Shaping a minibinder for a Flavobacterium XAC2610-related protein

The target is an XAC2610-related protein from Flavobacterium, possibly a single domain of it: MKKLTYIFIILLVASCKNAIQNNLTVDKVVVADTVATEALPEHKADTLTKKSNPFLLNKLLCYWEHFFVIDNNVGLEITMKLYDYKTKKLLLEYEYQPKYEDNYDYKSATYFDSINKRHFEDYNFDGFKDFTLYEYGSMPMTSATVIMLFNNETKTFEHSELSAAGIDEIDNVNRILTTHDWDMDNVYYKKYHFDKKGKIKFREEITERDYYPNDTTAMKIKNYQKIINERVVKQRTDTLKE

The starting binder has 65 residues: MKSKELPTKFDSPEDYVDQFEEAIKNGLNVKTVKAKRRTEKMADYLEKTGDLKLLARLLELVARA

Here is the predicted structure of the unmutated complex.
Amino acid sequence: MKKLTYIFIILLVASCKNAIQNNLTVDKVVVADTVATEALPEHKADTLTKKSNPFLLNKLLCYWEHFFVIDNNVGLEITMKLYDYKTKKLLLEYEYQPKYEDNYDYKSATYFDSINKRHFEDYNFDGFKDFTLYEYGSMPMTSATVIMLFNNETKTFEHSELSAAGIDEIDNVNRILTTHDWDMDNVYYKKYHFDKKGKIKFREEITERDYYPNDTTAMKIKNYQKIINERVVKQRTDTLKE
Amino acid sequence: MKSKELPTKFDSPEDYVDQFEEAIKNGLNVKTVKAKRRTEKMADYLEKTGDLKLLARLLELVARA
Repeated sequence: MKKLTYIFIILLVASCKNAIQNNLTVDKVVVADTVATEALPEHKADTLTKKSNPFLLNKLLCYWEHFFVIDNNVGLEITMKLYDYKTKKLLLEYEYQPKYEDNYDYKSATYFDSINKRHFEDYNFDGFKDFTLYEYGSMPMTSATVIMLFNNETKTFEHSELSAAGIDEIDNVNRILTTHDWDMDNVYYKKYHFDKKGKIKFREEITERDYYPNDTTAMKIKNYQKIINERVVKQRTDTLKE
Repeated sequence: MKSKELPTKFDSPEDYVDQFEEAIKNGLNVKTVKAKRRTEKMADYLEKTGDLKLLARLLELVARA
């Protein structure tokens, strides 16, 4: 069984990472009253809850409730909950632990505006915005872009097979989403071709494998497949000298 | 088992560099085209994520080998 590997993102996503002014409501867990923290005398964890004003998303009036755990050993953890404002139905729940160059300024007055701008885009071209989040792994092969598609029948966001190590292209004219996964020897591109209703018509898979017949020679083996309804209907393999 | 192969299974960039260092000690040739390309991929990732200490360690290992 293959370990799930995260592919290094060749495209630097030009997402807007802005310094965000913060208006947080702070709920503290007072360490002095907590018996559960027995391991180290200086371990401290604070909690915060922040709610957004209502906003429109996919023709629904929604609001966020975010829970922050600020732990001096573990760092920041964010639980993101999106609700229907009228019914209080949970539409999306996601747990995230920012790592590395992540600029989640939970204290900013514009925090939720940044969240809404950063994490919603139409990935299957059905006219509804979908949720996405890039999770940094400890290694390129452990990083992933999570894509959760909006299901208009249930009004919820659902994990999608479109999730991959990286997103290379969103072609709105032709309705093509290009993603990739990779390991140290291979890059696996997927091009998803959608109809106007957000259903996959077919996909193309392009695998580029590095091949080293000796210490001074590098070659690339490219395999192309066209896949309709999980059946390979066209295939080609090329070997390219570099 | 002591390996002189480029790392293929690792849990973190630090784990990769640890295995890479061990492989060098066991006789890995860092000047092959494969080794050079693997080092370039890892170095590029470390630069983009801002892990400059680990990047420096990786490059020093290559320079000393």

The site consists mostly of target loops and strands. The binder's first helix and the loop before it lie against target Ser138, Met139 and Met184. Its second helix runs past target Met184 and Tyr212, with basic side chains facing the target's acidic Asp185, Asp210 and Glu242. All structures and binding effects described here are computed, not measured.

Problem: In the starting binder, Asn29 grazes target Asp215, while Arg37 rests on target Tyr212 and forms a salt bridge with Glu242. How would you describe the impact on binding of tyrosine in place of Asn29 and lysine in place of Arg37?

Solution: Negative, by prediction, so the starting design stays. Lys37 keeps the arginine's partners, and Tyr29 finds no lasting contact. The binder shifts, bringing its Lys41 against target Trp182 and Met184 but taking its Tyr45 off target Met139. These contacts do not show which substitution is responsible.

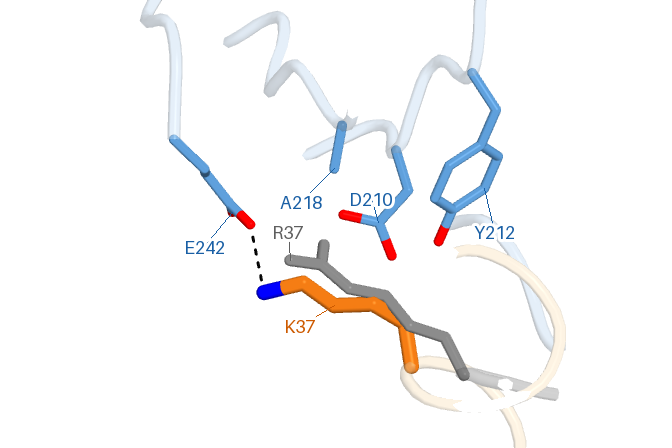
Lysine in place of Arg37 near target Tyr212 and Glu242, with the old side chain gray, the new one orange and target residues blue. Dashes in these pictures mark polar contacts in a single prediction; the discussion ignores those that don't recur across predictions.

Problem: On the binder's second helix, Arg38 touches target Met184 and pairs with Asp185, Met42 touches target Met139, and Asp44 has no steady partner. Could you tell me whether glycine in place of Arg38, arginine in place of Met42 and glutamate in place of Asp44 are likely to hurt the interaction?

Solution: Yes, they are predicted to hurt it badly, and the variant is dropped. No reliable bound arrangement emerges. Glycine removes a charged partner and tends to loosen helices, while arginine puts charge where a nonpolar contact was. Either could contribute.

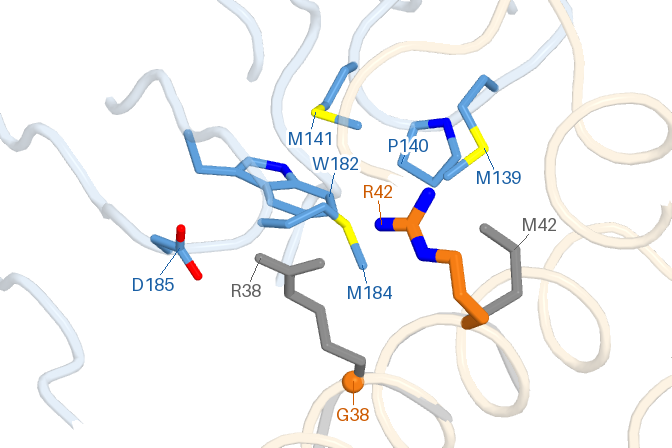
Glycine in place of Arg38 and arginine in place of Met42, overlaid on the earlier pose near target Met139, Met184 and Asp185.

Problem: Binder Lys48, also on the second helix, makes no steady target contact. Relative to the best design so far, would arginine in place of Lys48 raise or lower binding?

Solution: Neither; predicted binding is about the same, and lysine stays. Arg48 makes a backbone hydrogen bond with target Tyr136, while binder Met42 leaves target Met139. The gain and loss may cancel.

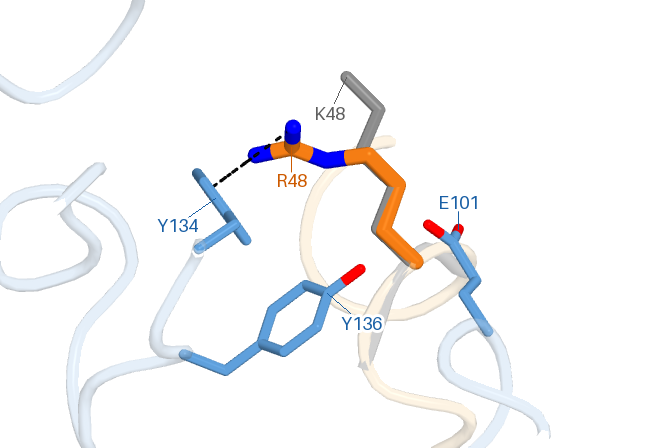
Arginine in place of Lys48, near target Tyr134 and Tyr136.

Problem: Binder Ser12 brushes target Ser138 and Met139. Binder Val33 nestles against target Tyr212 and the Asp215 to Thr217 loop, bonding backbone to backbone with Asp215, and binder Arg37 meets target Tyr212 and Glu242. What is the impact of glutamate in place of Ser12, phenylalanine in place of Val33 and tyrosine in place of Arg37?

Solution: Negative, in the prediction, and none is kept. Glu12 remains peripheral, Phe33 loses hold of the loop, and Tyr37 touches target Met184 instead as the binder moves. The phenyl ring may be too bulky for the valine's place, and tyrosine cannot supply the salt bridge.

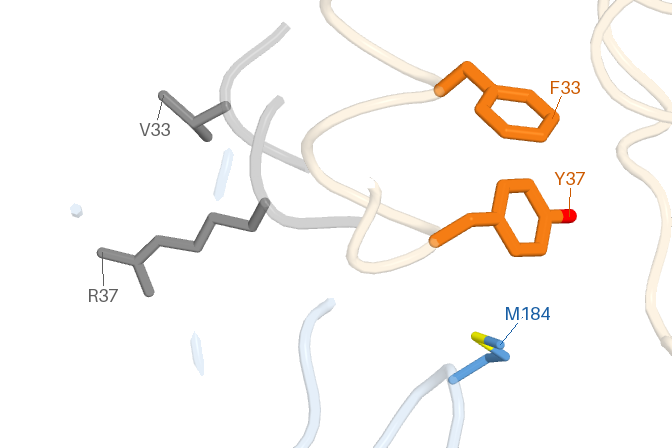
Phenylalanine in place of Val33 and tyrosine in place of Arg37, with target Met184.

Problem: Binder Lys9, in the opening loop, has no steady partner, and Arg37 still meets target Tyr212 and Glu242. Are tyrosine in place of Lys9 and lysine in place of Arg37 likely to hurt the interaction?

Solution: No, they are predicted to help, and this becomes the best design so far. Lys37 keeps both partners, while Tyr9 makes no lasting contact. In a shifted pose, binder Lys41 gives up target Asp210 but settles against Trp182 and Met184 and hydrogen bonds to the Asp183 backbone. Lys37 also appeared in the first variant, so the accompanying substitution seems to matter, though the contacts do not reveal why.

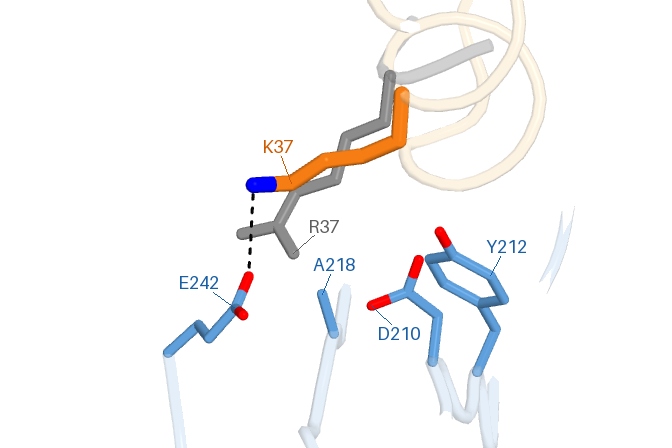
Lysine in place of Arg37, near target Asp210, Tyr212 and Glu242.

Problem: Binder Lys41 now lies on target Trp182 and Met184 and bonds to the backbone of Asp183 and Asn186. Glu60, on the binder's third helix, has no steady contact. Would arginine in place of Lys41 and aspartate in place of Glu60 raise or lower binding?

Solution: They are expected to lower it, so both are discarded. Arg41 pairs with target Asp210, touches Met184 and bonds to its backbone, but loses the lysine's other partners. Binder Thr49 and Asp51 also lose links to target Tyr134 and Tyr136, and Asp60 remains unengaged. The new salt bridge may not repay these losses.

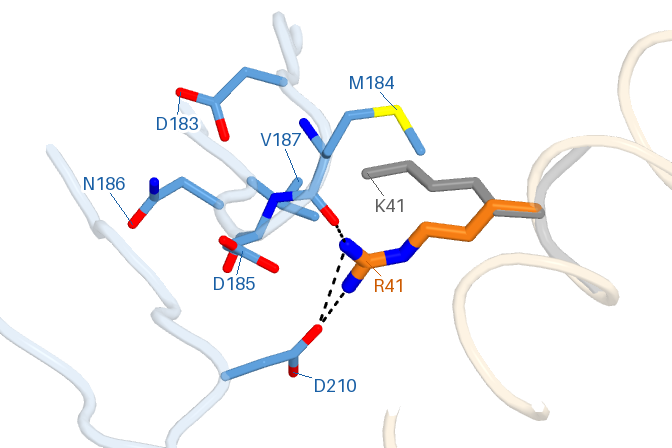
Arginine in place of Lys41, near target Asp183, Met184, Asn186 and Asp210.

Problem: Binder Phe10 lies against target Met139 and Met184, binder Lys34 rests on target Tyr212, and binder Leu52 has no steady contact. How would you describe the impact of glutamine in place of Phe10, valine in place of Lys34 and arginine in place of Leu52?

Solution: Strongly negative, as modelled, and the variant is set aside. Gln10 only grazes target Met139, Val34 still reaches Tyr212, and Arg52 has no partner. The binder shifts, and its Lys41 loses target Trp182, Asp183 and Asn186. Removing an aromatic ring from beside the methionines is a plausible cause, though it is not tested alone.

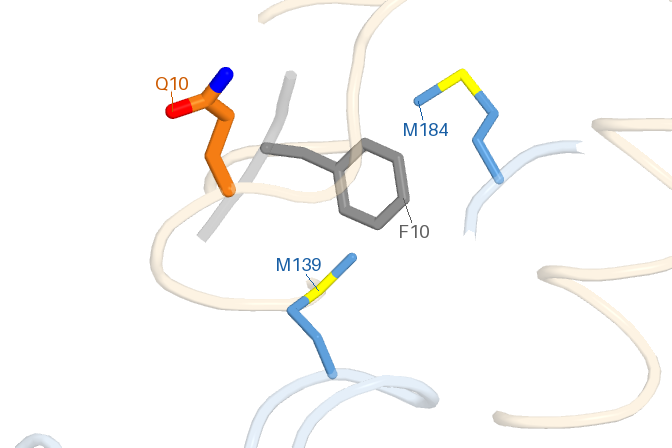
Glutamine in place of Phe10, beside target Met139 and Met184.

Problem: Binder Lys41 still holds target Trp182, Met184 and the backbone of Asp183 and Asn186. Is arginine in place of Lys41, by itself, likely to hurt the interaction?

Solution: Yes, predicted binding falls, and lysine stays. Arg41 again engages target Asp210 and Met184 while missing Trp182, Asp183 and Asn186, and binder Asp51 loses its hydrogen bond to target Tyr136. In this setting, the broader tip of arginine seems to fit less well.

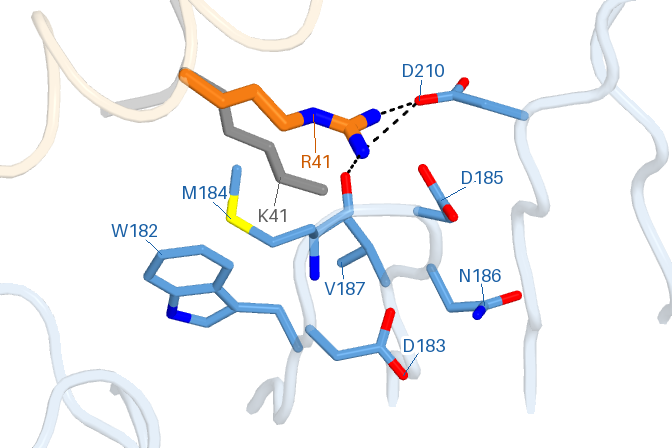
Arginine in place of Lys41, near target Trp182, Met184 and Asp210.

Problem: Binder Gln19, on the first helix, and Glu40, on the second, have no steady contacts, while Lys41 keeps its hold around target Trp182 and Met184. Would alanine in place of Gln19, lysine in place of Glu40 and arginine in place of Lys41 raise or lower binding?

Solution: They are expected to raise it, and all three carry forward. Ala19 and Lys40 make no steady contact, but in a shifted pose Arg41 reaches target Asp210 while retaining Trp182, Met184 and the Asp183 backbone. Binder Lys37 also pairs with target Asp210, binder Thr8 bonds backbone to backbone with target Met184, and binder Tyr9 meets target Met141, though binder Phe10 leaves Met184. Since arginine alone fared worse, its companions appear to matter. Extra positive charge may suit this acidic region.

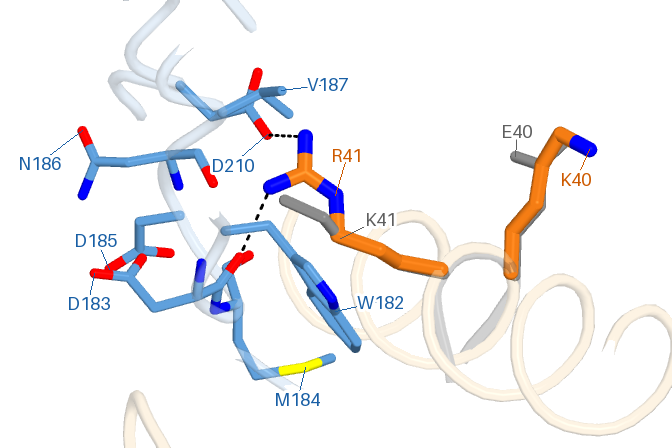
Lysine in place of Glu40 and arginine in place of Lys41, near target Trp182, Asp183, Met184 and Asp210.

Problem: Glu5, in the binder's opening loop, has no steady target contact. What is the impact of aspartate in place of Glu5?

Solution: Positive, by prediction, making this the best design so far. Asp5 has no steady partner either, but binder Thr8 gains a hydrogen bond to target Asp183 and binder Phe10 returns to target Met184. The shorter side chain may act indirectly, by changing how the loop sits.

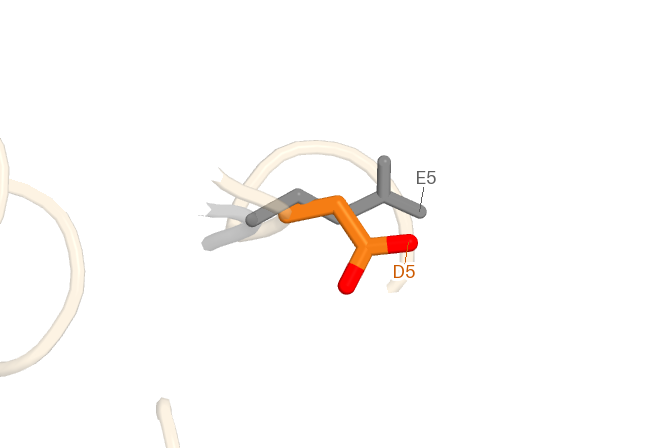
Aspartate in place of Glu5, with no target residue near enough to draw.

Problem: Binder Tyr16 touches target Met184, and binder Asp51, in the loop after the second helix, lies against target Tyr136 and hydrogen bonds to it. Could you tell me whether phenylalanine in place of Tyr16 and asparagine in place of Asp51 are likely to hurt?

Solution: Yes, weaker binding is predicted, and neither is kept. Phe16 still touches target Met184, but Asn51 leaves Tyr136 for Tyr100, and the shifted binder loses the bond from its Thr8 to target Asp183. A neutral amide may hold the tyrosine less well than a carboxylate, although the missing hydroxyl at position 16 could also matter.

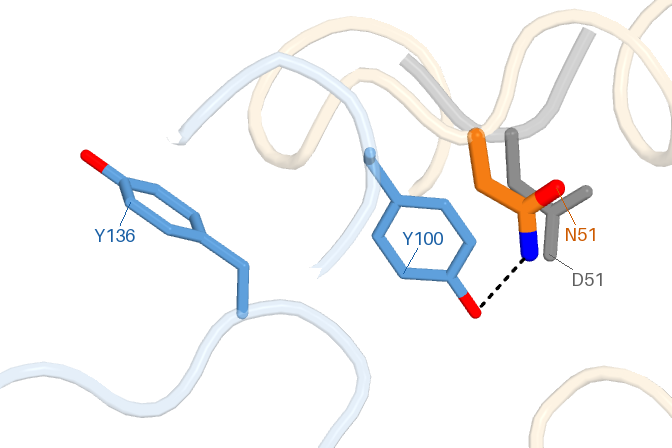
Asparagine in place of Asp51, near target Tyr100 and Tyr136.

Problem: Binder Arg41 touches target Trp182 and Met184, bonds to the Asp183 and Asn186 backbone, and pairs with Asp210. Binder Leu46 grazes target Tyr136. Would glutamate in place of Arg41 and proline in place of Leu46 raise or lower binding?

Solution: They are expected to lower it sharply, so the variant is dropped. The pose changes, Glu41 retains only target Met184, and Pro46 has no steady contact. Glutamate probably repels target Asp210, and proline may disrupt the second helix.

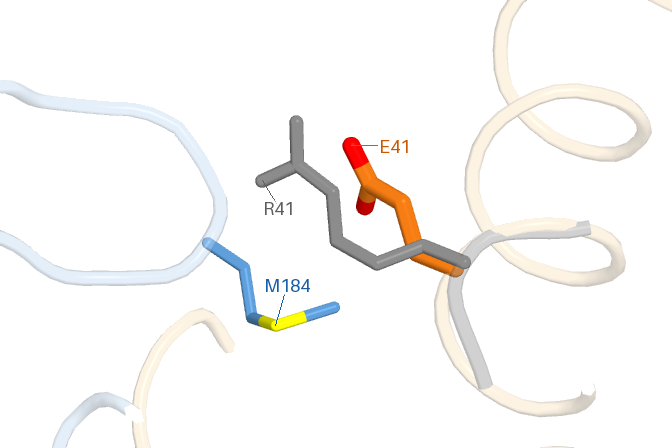
Glutamate in place of Arg41, beside target Met184.

Problem: Binder Glu60 still has no steady contact. How would you describe the impact of aspartate in place of Glu60 alone?

Solution: Negligible, in the prediction, and glutamate stays. Asp60 is equally unengaged, so a small change that preserves charge here probably goes unnoticed by the target.

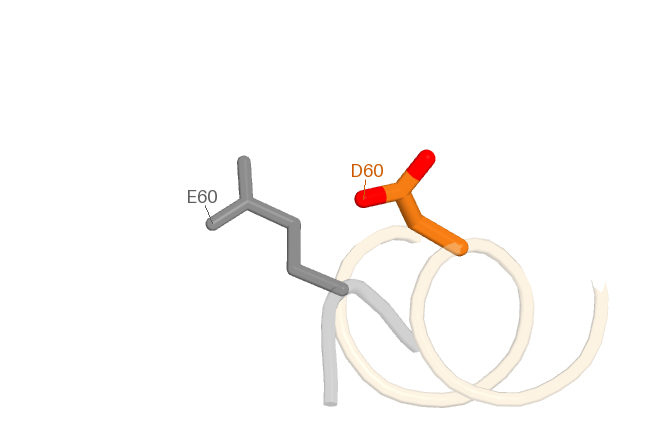
Aspartate in place of Glu60, with no target residue close enough to show.

Problem: Asp11, in the binder's opening loop, rests against target Met139. Is glutamate in place of Asp11 likely to hurt the interaction?

Solution: No, predicted binding stays about level, and aspartate is retained. Glu11 makes the same contact, which apparently tolerates either length.

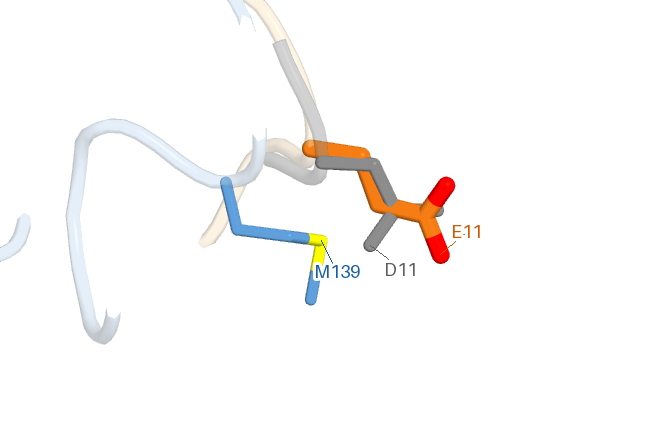
Glutamate in place of Asp11, beside target Met139.

Problem: Pro13 begins the binder's first helix and sits against target Pro140. Would leucine in place of Pro13 raise or lower binding?

Solution: It is expected to lower it greatly, so proline stays. Leu13 touches target Ser138 and Met139 instead. The binder shifts and gains some contacts, but its Thr8 loses target Asp183 and the backbone bond with Met184. The compact, rigid proline probably helps position the preceding loop.

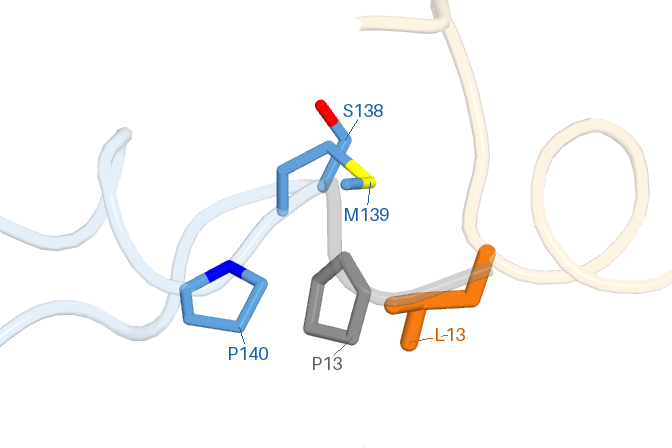
Leucine in place of Pro13, near target Ser138, Met139 and Pro140.

Problem: Binder Arg41 links target Trp182, Asp183, Met184, Asn186 and Asp210. Binder Thr49 touches target Tyr136, and binder Lys53 has no steady partner. What is the impact of aspartate in place of Arg41, alanine in place of Thr49 and leucine in place of Lys53?

Solution: Strongly negative, as computed, and none is kept. The binder moves, Asp41 and Ala49 lose steady contact, and Leu53 merely brushes target Ile10. As with glutamate, an acid at position 41 probably sits poorly near target Asp210, though neither acid is tested alone.

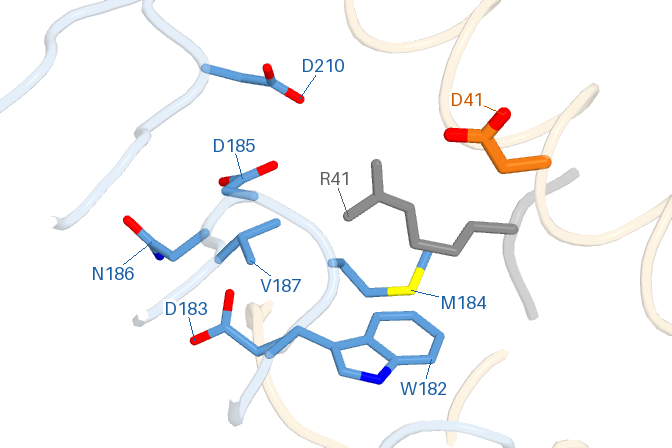
Aspartate in place of Arg41, near target Trp182, Met184 and Asp210.

The best design overall carries Asp5, Tyr9, Ala19, Lys37, Lys40 and Arg41. It is predicted to bind far better than the start, with a confidently modelled interface. Its sequence is: MKSKDLPTYFDSPEDYVDAFEEAIKNGLNVKTVKAKKRTKRMADYLEKTGDLKLLARLLELVARA

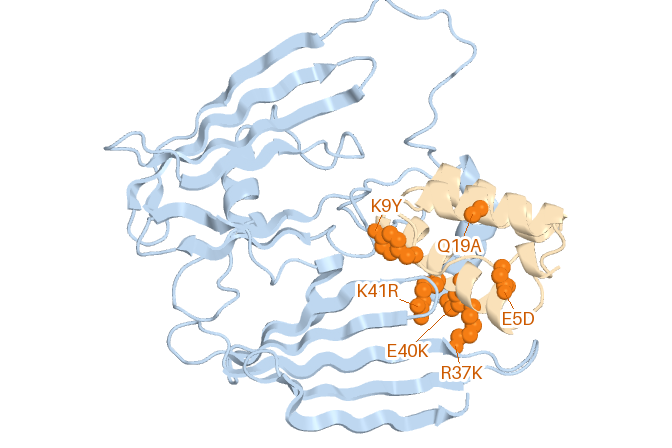
The final complex, with the target pale blue, the binder pale orange and side chains that differ from the start as orange spheres.

For this target, the predictions favor long, basic side chains on the binder's second helix: Lys37 facing target Asp210 and Glu242, Arg38 facing Asp185, and position 41 reaching Trp182, Met184 and the nearby backbone. Arginine at 41, which also pairs with target Asp210, is favored over lysine only after arriving with Ala19 and Lys40.

They also favor nonpolar cover for target Met184 from binder Phe10, Tyr16 and Met42, and a compact Val33 by the target's Asp215 loop. Binder Tyr45, Thr49 and Asp51 hold target Tyr136. At the binder's other end, Asp5 and Pro13 appear to position the loop so that Thr8 can bond to target Asp183 and Met184.

The clearest substitution to avoid is leucine in place of Pro13. Acids at binder position 41, glycine or proline in the second helix, a bulky ring at 33 and a polar residue at 10 also look unfavorable, though each appears only alongside other changes. Conservative swaps at positions 11, 48 and 60 make little predicted difference.